# Mutations in a minibinder designed against D-lyxose/D-mannose isomerase

The starting design was an 84-residue minibinder that rested its first and fourth helices against loops and strands of D-lyxose/D-mannose isomerase from Escherichia coli O157:H7. All structures and binding changes were computed, and none was checked by experiment.

Target sequence: MKRSAINDILGHTRQFFSQHDVHLPPFASFSPAQWQQLDTAAWEEVFDLKLGWDVTAFGRNNFAAHGLTLFTLRNGSAKGMPYVKCYAEKIMHVRDAQVTPMHFHWRKREDIINRGGGNLIVELWNADSNEQTADSDITVVIDGCRQKHTAGSQLRLSPGESICLPPGLYHSFWAEAGFGDVLVGEVSSVNDDDHDNHFLQPLDRYNLIDEDEPAQLVLCNEYRQFR

Starting design: SESLINFFGVKNLEEAKDKVRGLIAEYSVEGEDDFDKDLFDKSDEQEKMQFVLLYKHEARPEPTDEFRGQFAAVLKELLEYMNQ

The predicted pose of the binder on its target:
């Protein structure tokens, strides 16, 4: 992905969040120069837990078709870090028809919430013992209501609706085509995007970046430059 | 238990049990087999299979005795469940 595209994507997402009255912490607006001037020790939690901006095309070349923009507001830690939180929160901008590829989490349990805009479509499969899709019926909880669906069901979540995605449950999601972008909230157990994802088709969680212009904002996987 | 048959890619529950017994024999080690048995027991069948996926993943080729023992312990609890 080009840095110019990432800067543009983040600009549009900040506008989208503002239009939906989503207020981010002040560090969401820090430039690389502003980060460079900060006391590193005071900001260790942000760096260690990878809080902040994330933009991915999942290692592909079509962000509009396969991509995601999100902000991690809070997180807990892996073993051996001093952070005791057992929960995480993200806010996501899912563009019209933009797909997050089919995957499951090894450990993370998450609730995905449509917070506004269009409709979120979620496709679900159980995994088999070989980490492929299984044809067994899906059991999920939607807004506290236990439901059973056939394998490969595509469930629509309108604004205010939510689904609990347990570990090991394959899911893909996108904004319903023609109904606009979706503001999505995620509340979960500890998040680890480096090790906790299993994609049905192998891909890269993070794109390589072509630095065609200076970065306007810093991504959550780029904090090493300030340590 | 159609879910278990599908999960293991076999023809019936007895074949699923046989597969589980084989994996227990392969992964059993002497020592502690610590995992959250209380959570497993309270989990439904779909979630029990998610334990199997996780601990199989943790016990990838050349794991420590700890990870091998944890996977074998999950499989023993699954087999006990399947025999109910």

In helix 1, binder N6 and F7 hydrogen-bonded to target D135 and S129, respectively. Along helix 4, binder Q46, Q50 and K56 bonded to the target backbone, while L54 and H57 lay against target W106. Binder E47, E58 and R60 formed salt bridges with target R109, R107 and E131, respectively. All mutated positions below belong to the binder.

Trial 1. The mutation was E to N at position 62, a loop site with no lasting hold on the target. Predicted binding was stronger than for the starting design, and the mutation was kept. Binder N62 also stayed clear of the target, so contacts did not explain the gain.

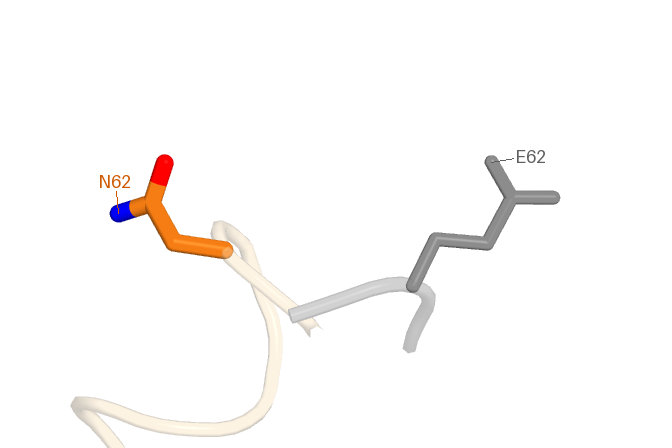
E to N at position 62, with the old binder laid onto the new pose, the old side chain gray and the new one orange; target residues, blue in other close-ups, are too distant to appear. Dashes in these pictures mark polar contacts in a single prediction; the text goes by what most predictions agree on, which may be fewer bonds.

Trial 2. This trial combined F to L at position 7, Q to K at position 46 and Q to H at position 50. Binder F7 had lain against target D128 and S129, and the glutamines had bonded to the backbone of target T139 and P167. Predicted binding was much weaker than for the best design so far, and the mutations were dropped. The variant could not be placed reliably. Loss of the aromatic ring or the amide bonds may have been responsible.

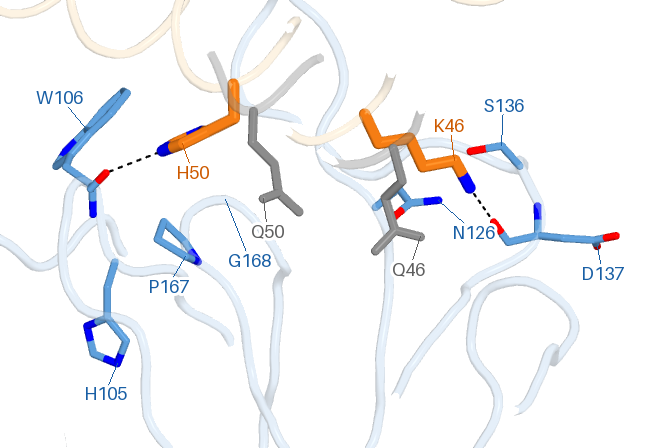
Q to H at position 50 and Q to K at position 46, with target residues including N126, P167 and G168.

Trial 3. The mutations were N to R at position 6, F to N at position 7 and Q to D at position 46. The old residues had bonded to the backbone of target D135, S129 and T139, respectively. This variant was expected to be a much weaker binder and was discarded. Its placement was uncertain, possibly because both contacting helices had been disturbed at once.

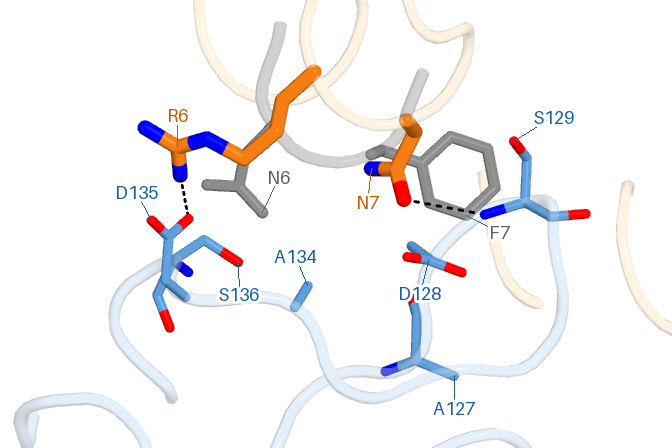
F to N at position 7 and N to R at position 6, near target D128, S129 and D135.

Trial 4. N to S at position 6 came with E to Y at position 32 and L to Q at position 39. Only binder N6 had engaged the target, touching D135 and bonding to its backbone. Predicted binding was stronger, and this became the best design so far. Binder S6 kept the hydrogen bond, and binder L53 gained contact with target S129. A small hydroxyl side chain apparently sufficed at position 6, although the two changes outside the interface may also have contributed.

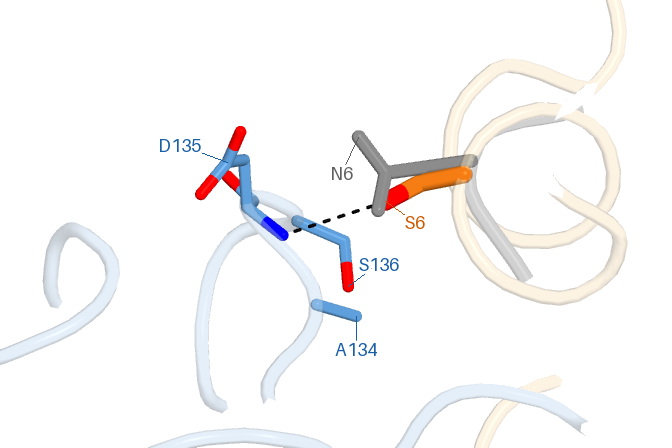
N to S at position 6, with target A134, D135 and S136.

Trial 5. Helix 4 received E to W at position 47, L to W at position 54 and E to Y at position 58. The glutamates had paired with target R109 and R107, and the leucine had rested on target W106 and R107. Predicted binding was much weaker, and none was kept. The rings all touched the target, and binder Y58 hydrogen-bonded to target R107. Such contacts probably failed to make up for the lost charge pairing with the arginines.

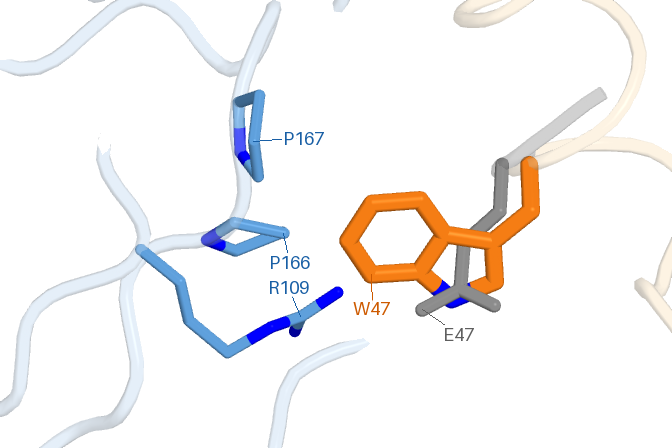
E to W at position 47, with target R109, P166 and P167.

Trial 6. The mutations were S to E at position 6, Q to E at position 46 and Y to K at position 55. Binder S6 and Q46 had bonded to the backbone of target D135 and T139, while Y55 had made no regular contact. The variant was expected to be a weaker binder and was set aside. Binder E46 hydrogen-bonded to target T139, and binder D44 gained a salt bridge with target R146. However, binder E6 sat close to target D135, suggesting repulsion where there had been a hydrogen bond.

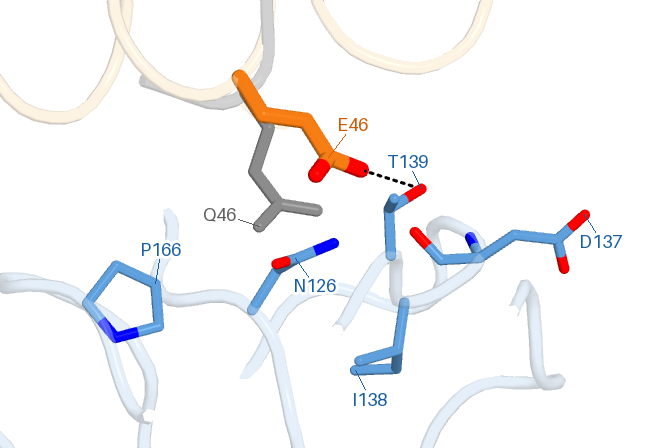
Q to E at position 46, with target N126, D137, I138, T139 and P166.

Trial 7. This trial made Q to S at position 46, Q to V at position 50 and L to R at position 53. The glutamines had bonded to target T139 and P167, and the leucine had touched target S129. Predicted binding was much weaker, so the best design so far stood. Binder R53 reached target F104 and W106 and bonded to the backbone of A127 and D128. Binder S46 lost contact, however, and V50 only leaned on target P167. Binder S6 also lost its bond to target D135. These losses plausibly outweighed the arginine's new contacts.

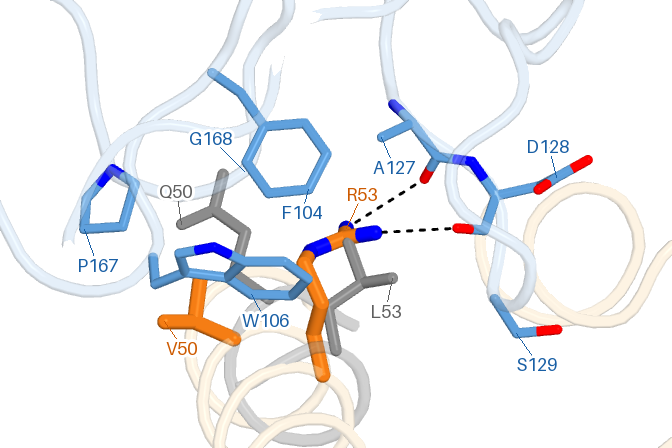
L to R at position 53 and Q to V at position 50, near target F104, W106, A127, D128 and P167.

Trial 8. F to K at position 7 was combined with L to F at position 54 and E to W at position 58. Binder F7 had covered target D128 and S129, binder L54 had met target W106 and R107, and binder E58 had paired with that arginine. The result was expected to be a much weaker binder and was dropped. No dependable arrangement emerged. Removing the ring at position 7 or the charge at position 58 could each have mattered.

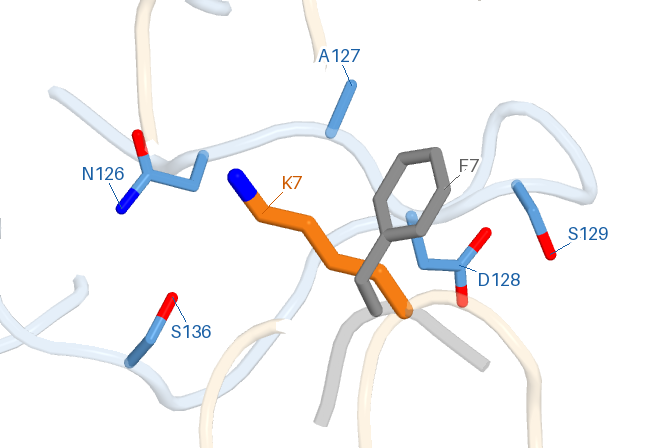
F to K at position 7, with target N126, A127, D128, S129 and S136.

Trial 9. The mutations were L to R at position 53, H to Y at position 57 and R to Y at position 60. The old residues had contacted target S129, W106 and E131, respectively. Predicted binding was much weaker, and the set was discarded. Binder R53 and Y57 bonded to the backbone of target A127 and H195, while binder Y60 lost touch and K56 took over the salt bridge with target E131. Binder Q50 gained backbone bonds as Q46 lost its own. The rearrangement suggested that helix 4 fitted less well despite its new bonds.

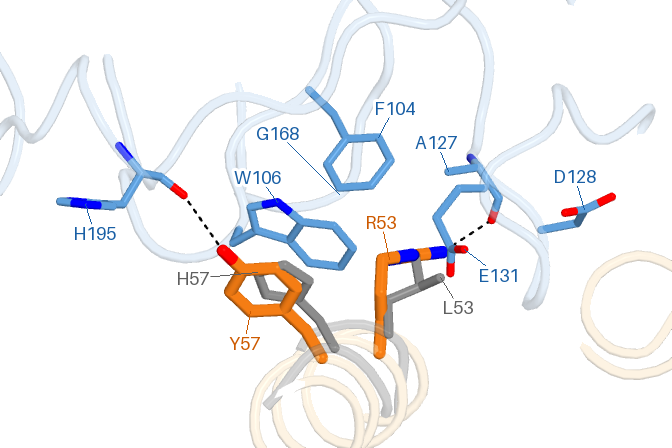
L to R at position 53 and H to Y at position 57, near target F104, W106, A127 and H195.

Trial 10. This trial joined F to H at position 8, Q to E at position 50 and E to D at position 58. Binder F8 had grazed target S129, binder Q50 had bonded to the backbone of target P167, and binder E58 had paired with target R107. The variant was expected to be a much weaker binder and was not kept. Its position on the target was unresolved. Glutamate lacks the amide hydrogens that can bond to a backbone carbonyl, and aspartate has a shorter reach than glutamate, so either change may have hurt.

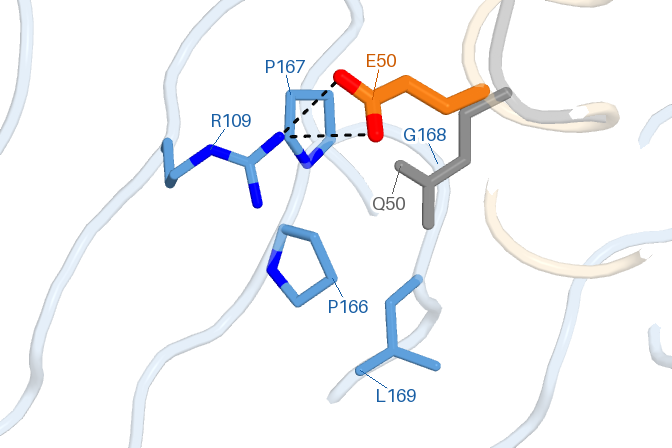
Q to E at position 50, with target R109, P166, P167, G168 and L169.

Trial 11. The mutations were F to N at position 8, L to W at position 54 and H to W at position 57. The phenylalanine had brushed target S129, and the other two had lain against target W106. Predicted binding was much weaker, and all three were dropped. The binder shifted, with its N8 bonding to target Q132, its W54 touching target R107, and its W57 meeting target W106, R107 and H195. Binder S6 and F7 lost their bonds to the target backbone. Added bulk or the loss of F8 may have displaced helix 1.

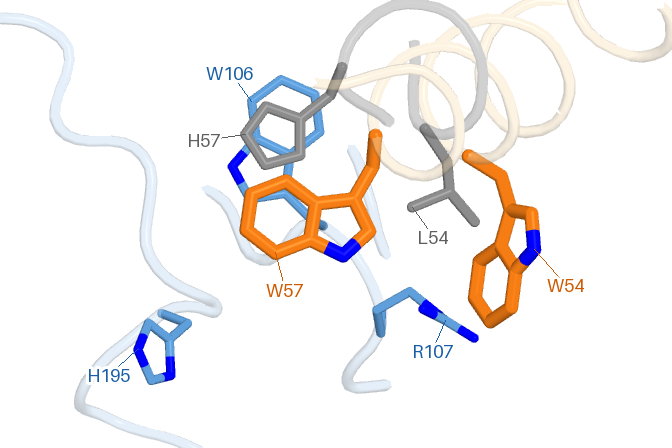
H to W at position 57 and L to W at position 54, with target W106, R107 and H195.

Trial 12. Q to E at position 46 came with P to K at position 61 and E to K at position 77. Only binder Q46 had contacted the target, at N126 and T139. Predicted binding was stronger, making this the best design so far. Binder E46 merely skimmed target N126, D137 and T139, neither lysine engaged the target, and binder Q50 lost some packing. The contacts therefore did not explain the gain. The same glutamate had appeared in trial 6, so the differing outcomes probably reflected the accompanying mutations.

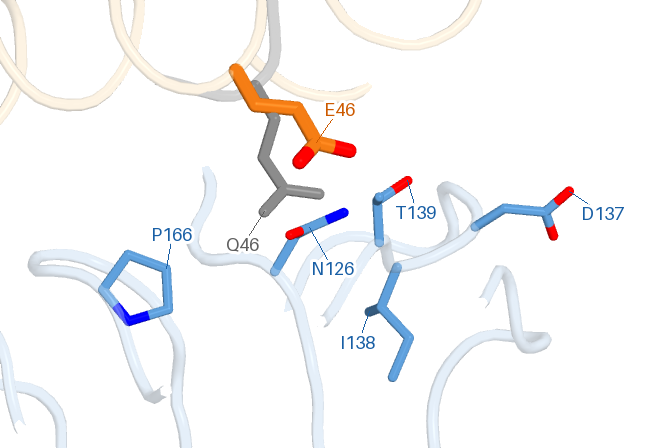
Q to E at position 46, beside target N126, D137, I138, T139 and P166.

Trial 13. The mutation was M to L at position 82, a helix 5 site outside the interface. Predicted binding was essentially unchanged, and methionine was retained. The leucine did not engage the target either, which probably explained the neutral result.

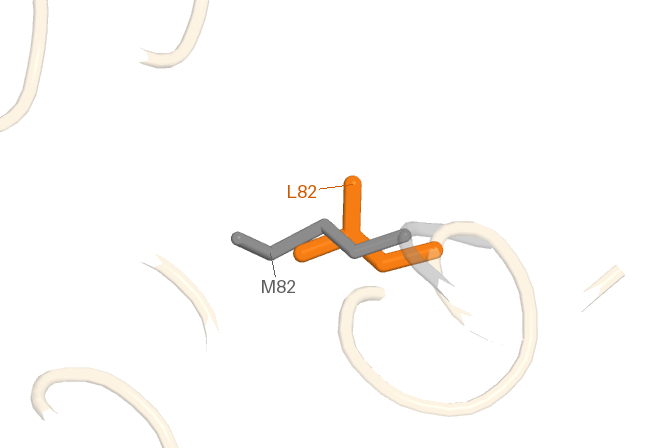
M to L at position 82, with no target residue near enough to draw.

Trial 14. The mutation was K to G at position 42, where the helix 3 lysine had made no persistent target contact. The variant was expected to bind about as well as the best design so far and was not adopted. The glycine also stayed off the target. Binder E47 lost its salt bridge with target R109, suggesting that this pairing was not essential.

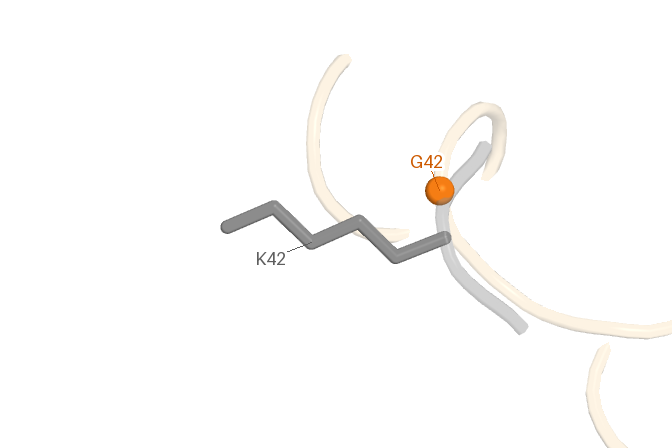
K to G at position 42, with no target residue near enough to draw.

The best design overall came from trial 12 and carried S6, Y32, Q39, E46, K61, N62 and K77. It was expected to be a much stronger binder than the starting design, and its interface was modelled with confidence.

Final design: SESLISFFGVKNLEEAKDKVRGLIAEYSVEGYDDFDKDQFDKSDEEEKMQFVLLYKHEARKNPTDEFRGQFAAVLKKLLEYMNQ

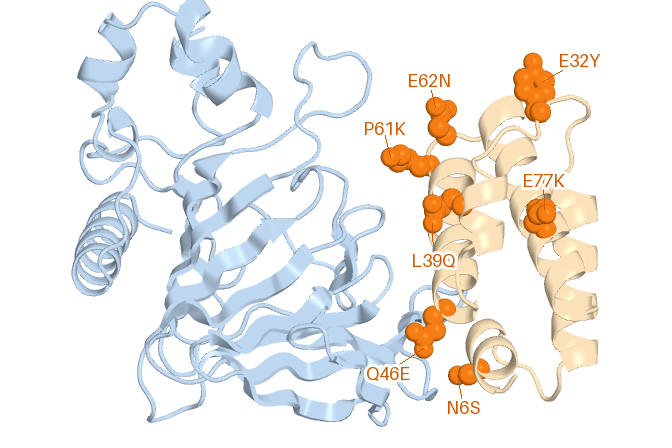
The final complex, with the target pale blue, the binder pale orange and side chains that differ from the start as orange spheres.

The predictions favored a binder that hydrogen-bonded to this target's exposed backbone and matched its charges. In helix 1, that meant a small polar residue at position 6 facing target D135, and phenylalanines at positions 7 and 8 against target S129. In helix 4, it meant glutamine at position 50 for the backbone of target P167, leucine at 53 and lysine at 56 beside target S129, and moderately sized leucine and histidine at 54 and 57 against target W106. Binder E58 and R60 complemented target R107 and E131, while the pairing of binder E47 with target R109 seemed less important. Position 46 could accept glutamate.

The predictions argued against an acid beside target D135, against replacing binder F7 or Q50, and against large aromatic residues or an arginine at position 53 on the contacting face of helix 4. Because those mutations were made in groups, their individual costs remained inferences.